Interviewer: A tyrosine projects from a strand into this site, where a helix meets the edge of a sheet. The target is acylphosphatase from Megamonas, and the binder is a nanobody.

Target sequence: MTDVKRYKAILTGRVQGVGLRFFTMENASKLGLTGWVKNMADGTVHLEVQGEDSVITEFVNIIKKGNFIINVETFDAEEIPVIEEEKAFIIRN

Starting nanobody: QLQLVESGGGLVQAGGSMRLSCAASRNIDYGIMGWHRQAPGKQRELVAKIIVDMRVYADSVKGRFTISRDNTKNTVYLQMNSLKVEDTAVYYCAAYSTEDGRLYWGQGTQVTVSS

Predicted starting complex, target first:
């Protein structure tokens, strides 16, 4: 049993209007991660993601790889306190 | 099994800059690499880490320090700008291999910031 961590992150690049929020939610859910993802008025995407660092590593790799349309240029984060009892990864508006 | 070798430490005046390097003895595909520091009488604390391309910073260094990684060289860098006396510490490279679940540490390199 390894440490569960939580991160808040800001993603820049070709990240809005390209399906990134649904891509993120689908992949986080498959990996058993919890948190949320939201488009911001300034054109960035914010997310919080919670889970073990080994699983979060795979998640970050998937998001950075993106697809033909999605292009994450920067992915900067800060560790924040874990939220107990969080059960899902959701899209926030 | 995995060895981490830090370099680049030393003495620097406040306001100055310094770059630390940490070379891993082998490729640790998609591992987590980073820097911790320990000042005299203090507990070891995270300075920065990089998870793939996600960069994580302690509040005390945000905006002044930049972490980067060159995967072709199995090396992580810490660029330290606007150094302060309170940045004086032994800086340790750390790597967590997601493949074997092990945390590895370097021997540490002293950074001393003089006023």
């Amino acid at each position: 049993m390894t440490d569960v961590k939580r991160y808040k992150a800001i993603l820049t690049g070709r990240v809005q209007g390209v399906g990134l929020r649904f891509f993120t939610m689908e992949n986080a859910s498959k990996l058993g991660l919890t948190g949320w993802v939201k488009n911001m008025a300034d054109g960035t995407v914010h997310l919080e993601v919670q889970g073990e660092d080994s699983v979060i590593t795979e998640f970050v790799n998937i998001i950075k790889k993106g697809n033909f349309i999605i292009n994450v240029e920067t992915f900067d984060a800060e560790e924040i306190p874990v939220i107990e009892e969080e059960k899902a990864f959701i899209i926030r508006n | 099994q995995l060895q981490l070798v830090e370099s680049g430490g030393g003495l620097v005046q406040a306001g100055g800059s310094m770059r630390l390097s940490c070379a891993a003895s082998r490729n640790i595909d998609y591992g987590i690499m980073g820097w911790h520091r320990q000042a005299p009488g203090k507990q070891r604390e995270l300075v920065a880490k990089i998870i793939v391309d996600m960069r994580v910073y302690a509040d005390s260094v945000k905006g002044r320090f930049t972490i980067s990684r060159d995967n072709t060289k199995n090396t992580v860098y810490l660029q330290m700008n606007s150094l302060k006396v309170e940045d004086t510490a032994v800086y340790y490279c750390a790597a967590y291999s997601t493949e074997d679940g092990r945390l590895y540490w370097g021997q540490g390199t002293q950074v001393t910031v003089s006023s």

How do they meet?

Designer: Mostly through the binder's CDR2 loop, which covers that tyrosine, target Tyr7, and runs alongside a neighbouring strand. All structures and binding effects here are computed, not measured. Numbering is sequential along each chain and follows no antibody scheme.

Interviewer: Take leucine in place of binder Lys49, with valine in place of Met54.

Designer: Lys49 hydrogen-bonds to target Tyr7 and forms a salt bridge with target Asp53, while Met54 nestles among target Tyr7, Val60, Phe75 and Ala77. Predicted affinity falls sharply against the start, our incumbent, and no reliable pose emerges. Lost polar bonds, shorter reach or both could be responsible.

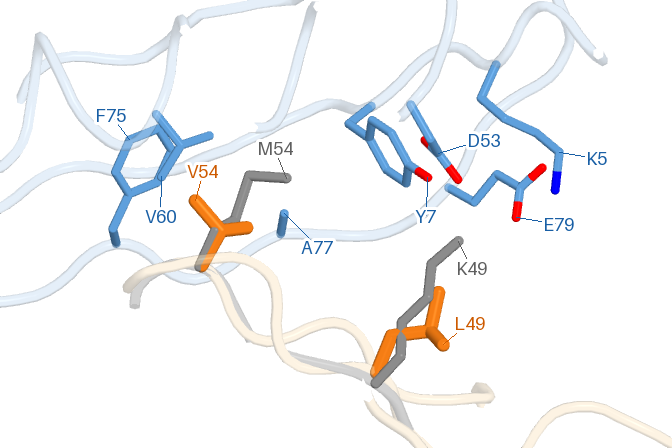
Binder Leu49 and Val54 are overlaid near target Tyr7, Asp53 and Phe75, with old side chains gray, new ones orange and target residues blue. In every panel, a dashed line is a polar contact in that particular model; the text counts only contacts that most of the models share.

Interviewer: What about lysine in place of binder Gly101?

Designer: This CDR3 glycine makes no lasting contact with the target. Computed binding stays about level, so the incumbent stands. The lysine finds no partner either, which probably explains the indifference.

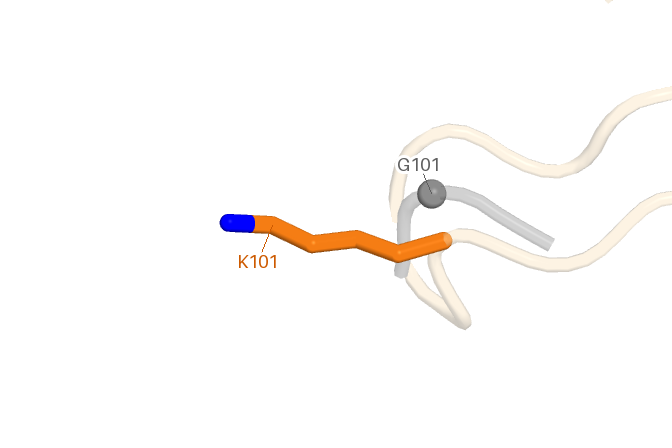
Lysine replaces binder Gly101, with no target residue close enough to draw.

Interviewer: And tryptophan in place of binder Val56?

Designer: The CDR2 valine rests against target Tyr7 and Glu78. The modelled interface deteriorates badly, leaving the nanobody's placement uncertain. An indole ring may be too large for that space.

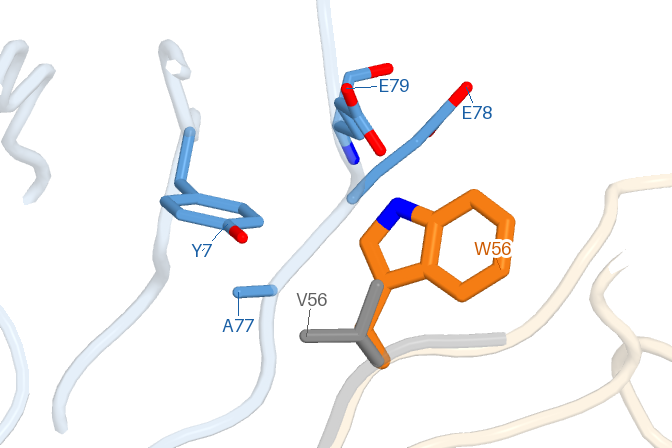
Binder Trp56 is overlaid on the incumbent's pose near target Tyr7 and Glu78.

Interviewer: Suppose the binder has tyrosine in place of Met54 and glutamine in place of Thr98.

Designer: Met54 fills the hydrophobic patch around target Phe75, and Thr98, in CDR3, touches Ser54 and Thr57 on the target helix. The pair is expected to hurt greatly. There is no dependable pose; a rigid ring may fit worse than flexible methionine, but neither change is isolated.

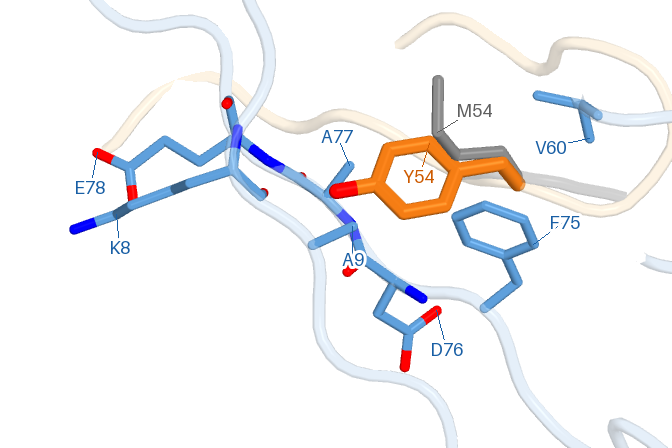
Binder Tyr54 is superimposed near target Val60, Phe75 and Ala77.

Interviewer: How does tryptophan in place of binder Lys49 fare?

Designer: Besides engaging target Tyr7 and Asp53, the lysine lies near a like charge, target Lys5. Computed binding goes down, and the pose becomes unclear. Its polar bonds plausibly outweigh any repulsion, though tryptophan's bulk could also matter.

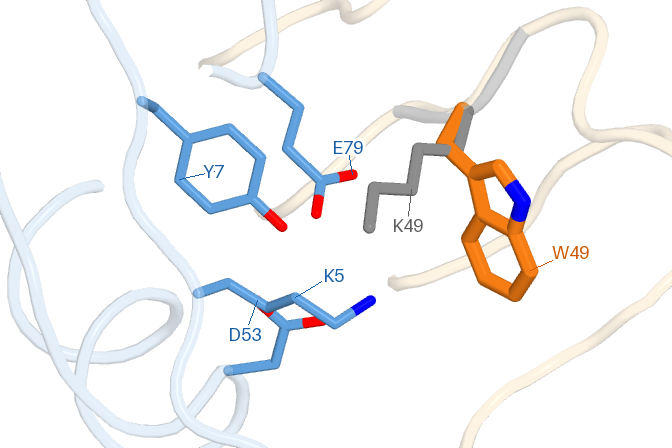
Binder Trp49 is overlaid near target Lys5, Tyr7 and Asp53.

Interviewer: What of leucine in place of binder Ile32?

Designer: This CDR1 isoleucine leans on target Asp53. Predicted affinity falls, with no settled placement for the variant. Both side chains are hydrophobic and equal in size, so the difference may lie in their branching.

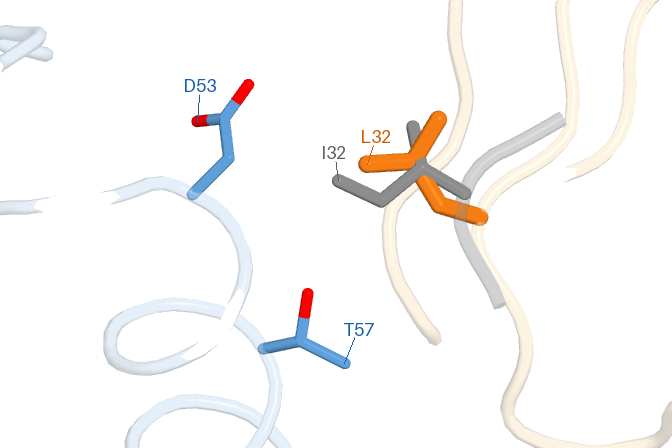
Leucine replaces binder Ile32 near target Asp53 and Thr57.

Interviewer: The binder has its own Asp53. What happens with asparagine in place of it?

Designer: That CDR2 aspartate lies against Lys64 on the target helix, forming a salt bridge. Computed binding goes down steeply, and no trustworthy pose remains. Asparagine probably gives up the charge attraction while offering nothing in exchange.

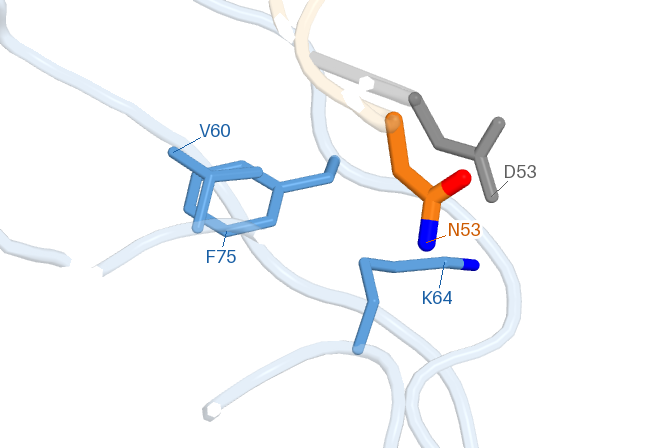
Binder Asn53 is superimposed near target Lys64 and Phe75.

Interviewer: Consider tyrosine in place of binder Ile51.

Designer: Ile51, in CDR2, touches both Tyr7 on the target's sheet and Thr57 on its helix. The change is expected to hurt severely. The complex is poorly defined, perhaps because the ring cannot fit between them.

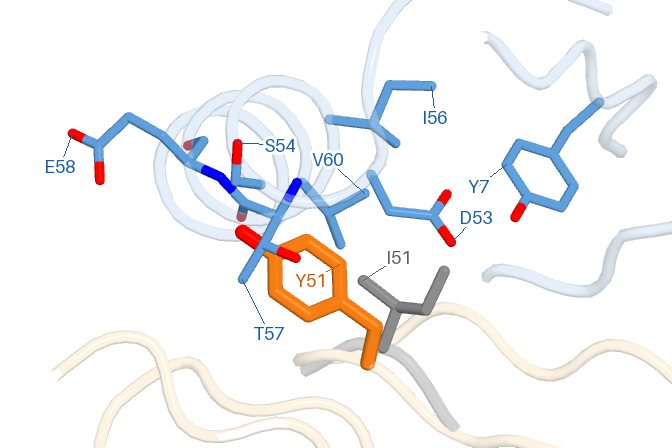
Binder Tyr51 is overlaid near target Tyr7, Ile56 and Thr57.

Interviewer: And proline in place of that same Ile51?

Designer: The same contacts with target Tyr7 and Thr57 are at stake. Predicted affinity falls a long way, without a convincing pose. Proline has less reach and restricts the backbone, so it may distort CDR2.

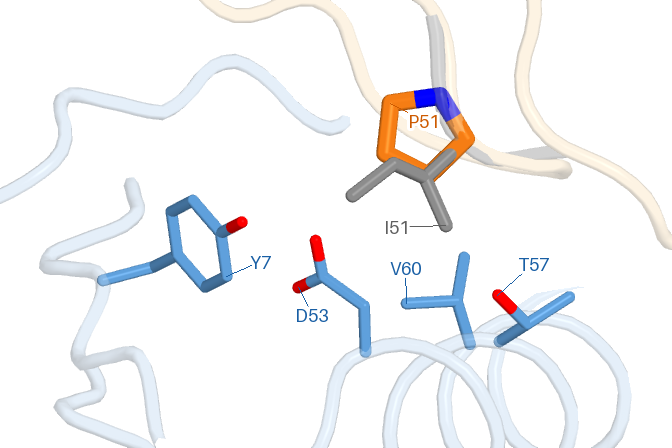
Binder Pro51 is superimposed near target Tyr7 and Thr57.

Interviewer: What about asparagine in place of binder Lys49, plus tyrosine in place of binder Asp53?

Designer: The originals form salt bridges with target Asp53 and Lys64, respectively. The modelled interface deteriorates greatly and has no clear arrangement. Losing both charge pairs is a likely cause, though their shares are unknown.

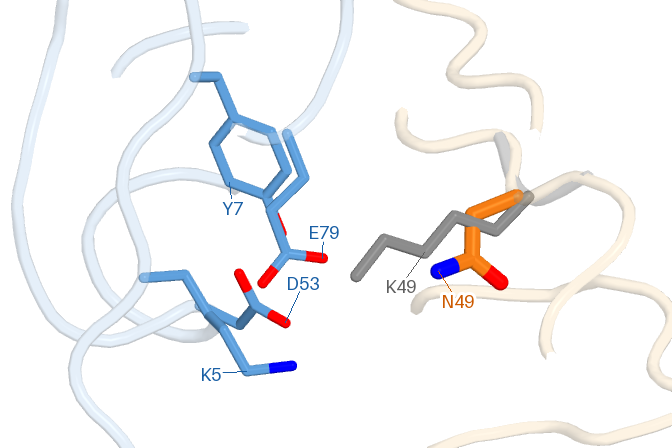
Binder Asn49 is overlaid near target Tyr7 and Asp53.

Interviewer: In the binder's CDR1, take serine in place of Tyr30 and arginine in place of Ile32.

Designer: Tyr30 touches target Asn61, and Ile32 touches target Asp53. Predicted affinity is essentially unchanged, so the incumbent stays. Arg32 forms a salt bridge with target Asp53 and hydrogen-bonds to its backbone, but Ser30 loses contact and binder Ile51 leaves target Tyr7. Gains and losses may cancel.

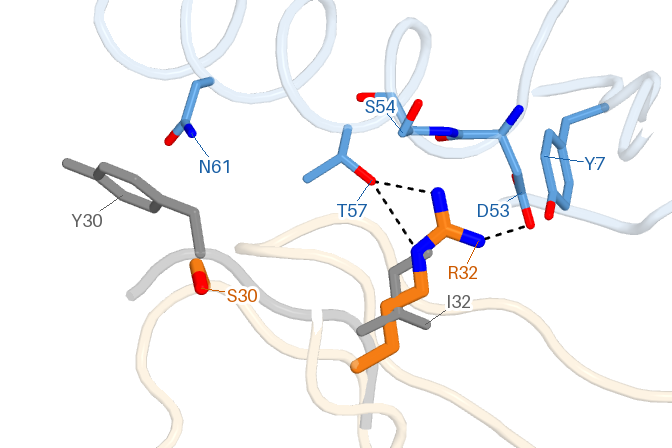
Binder Ser30 and Arg32 appear with target Asp53, Thr57 and Asn61.

Interviewer: How about valine in place of binder Arg55?

Designer: This CDR2 arginine pairs its backbone with those of target Phe75 and Ala77, while its side chain forms a salt bridge with target Asp76. Computed binding goes far down, and the docking is uncertain. Valine can make backbone bonds too, which suggests that the arginine side chain matters.

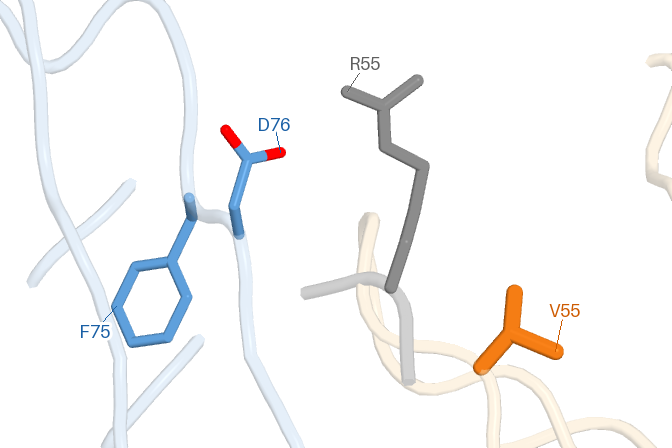
Valine replaces binder Arg55 near target Phe75 and Asp76.

Interviewer: And phenylalanine in place of binder Tyr96?

Designer: The CDR3 tyrosine only grazes target Thr2. The modelled interface is about as good as before, and the change is not kept. Phenylalanine has no persistent contact, so the hydroxyl seems to contribute little.

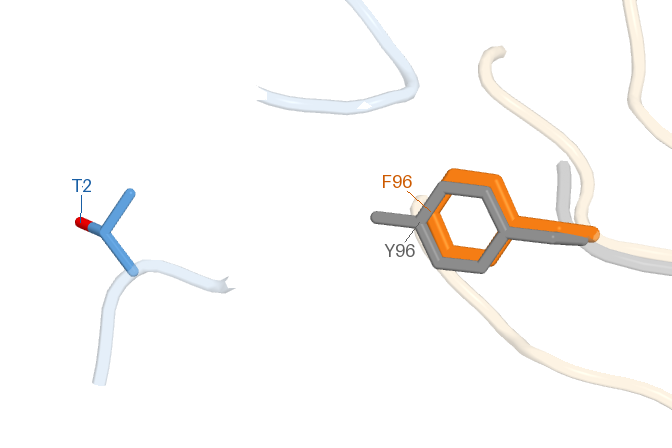
Phenylalanine replaces binder Tyr96 near target Thr2.

Interviewer: What comes of tyrosine in place of binder Gly31, with serine in place of Glu99?

Designer: Neither Gly31 in CDR1 nor Glu99 in CDR3 consistently touches the target. Predicted affinity rises greatly, and this variant becomes the incumbent. The new residues make no regular contact either, so their contacts don't explain it. Altered loop shape or charge might, but neither change can take the credit alone.

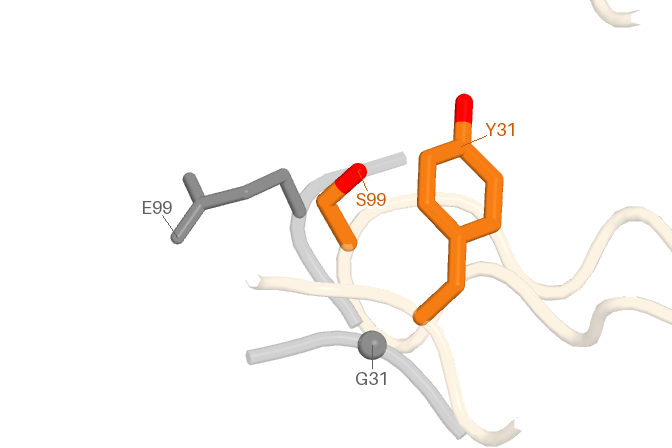
Binder Tyr31 and Ser99 appear with no target residue close enough to draw.

Interviewer: On that background, what does leucine in place of binder Ile51 do?

Designer: The isoleucine sits against target Tyr7 and Thr57. The change is expected to hurt and is dropped. Leucine touches target Ile56 instead, and binder Val56 loses a contact it has in the incumbent with target Ala77. Different branching seems to disturb the neighbouring fit.

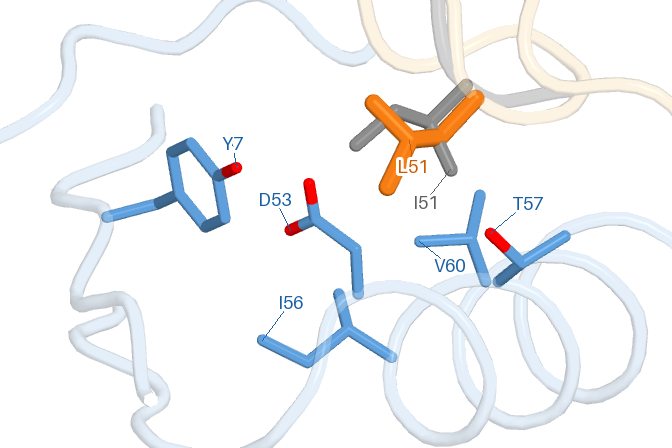
Leucine replaces binder Ile51 near target Tyr7, Ile56 and Thr57.

Interviewer: Take lysine in place of binder Val56 and tyrosine in place of Thr98.

Designer: Here Val56 contacts target Tyr7, Ala77 and Glu78, and Thr98 meets target Ser54. Predicted affinity falls heavily, with no credible pose. Either larger side chain could crowd the interface, even though target Glu78 offers lysine an opposite charge.

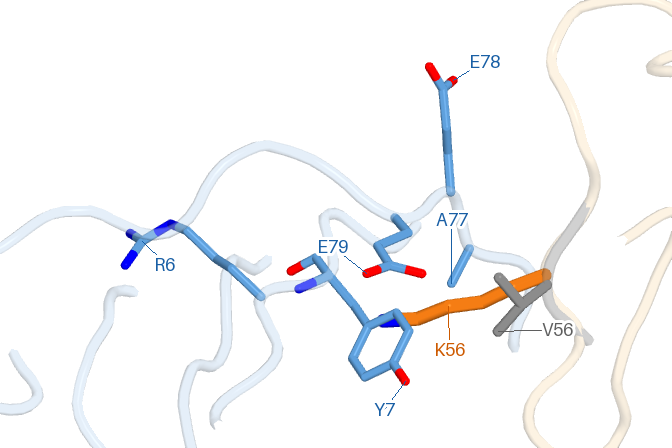
Binder Lys56 is overlaid near target Tyr7, Ala77 and Glu78.

Interviewer: What about histidine in place of binder Tyr57?

Designer: In the incumbent, this CDR2 residue makes a backbone hydrogen bond with target Ala77. The modelled interface improves, and histidine is carried forward. It makes the same bond, so the contacts leave the gain unexplained.

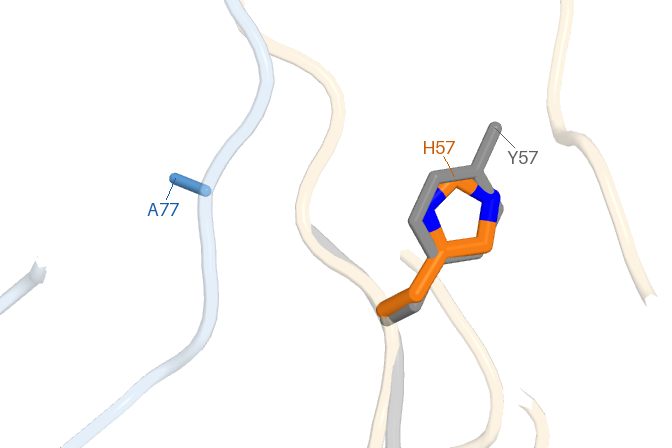
Histidine replaces binder Tyr57 beside target Ala77.

Interviewer: And leucine in place of binder Asp53, with tyrosine in place of Leu103?

Designer: The aspartate has its salt bridge with target Lys64, while Leu103, in CDR3, has no stable target contact. Computed binding goes up, and both changes are kept. Leu53 lies against target Lys64 and Phe75, while Tyr103 finds no partner. Binder Val52 also reaches target Lys64, though binder Ile51 leaves target Tyr7. Hydrophobic packing may repay the lost salt bridge as asparagine cannot, but Tyr103 could contribute too.

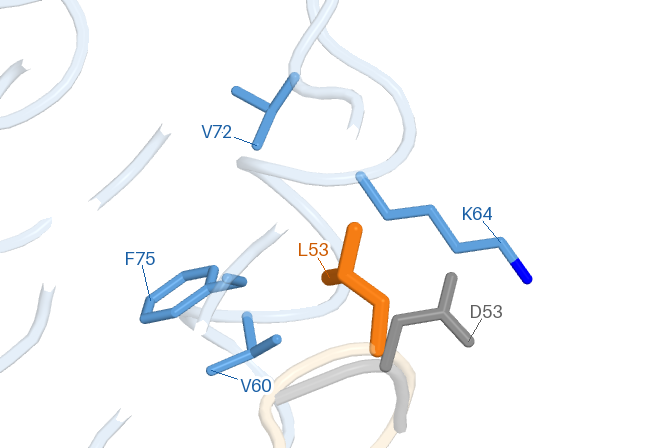
Leucine replaces binder Asp53 near target Val60, Lys64 and Phe75.

Interviewer: Which variant ranks highest overall?

Designer: That one, carrying Tyr31, Leu53, His57, Ser99 and Tyr103. Its predicted binding is far better than the start's, and its interface is modelled with confidence.

Its sequence: QLQLVESGGGLVQAGGSMRLSCAASRNIDYYIMGWHRQAPGKQRELVAKIIVLMRVHADSVKGRFTISRDNTKNTVYLQMNSLKVEDTAVYYCAAYSTSDGRYYWGQGTQVTVSS

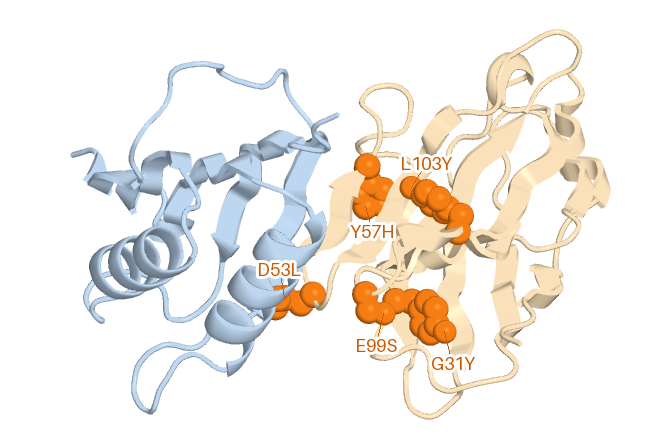
The whole complex shows the target in pale blue and the binder in pale orange, with side chains that differ from the start as orange spheres.

Interviewer: So what does this target want from a binder?

Designer: The predictions favor a closely fitted hydrophobic centre in CDR2: Met54 among target Tyr7, Val60, Phe75 and Ala77, compact Val56 beside it, and Ile51 and Val52 against the target helix. The backbones of binder Arg55 and His57 pair with the target's edge strand. Around these, binder Lys49, Arg55 and framework Lys62 supply positive charges for target Asp53, Asp76 and Glu78, respectively.

Binder position 53 appears to need either a negative charge for target Lys64 or a hydrophobic side chain reaching target Phe75. The predictions also favor binder Tyr31 and Ser99 together, despite their lack of direct contact. They argue against removing the charge at binder positions 49 or 55, putting bulky rings at 51 or 56, introducing proline at 51, and treating leucine as interchangeable with isoleucine at 32 or 51.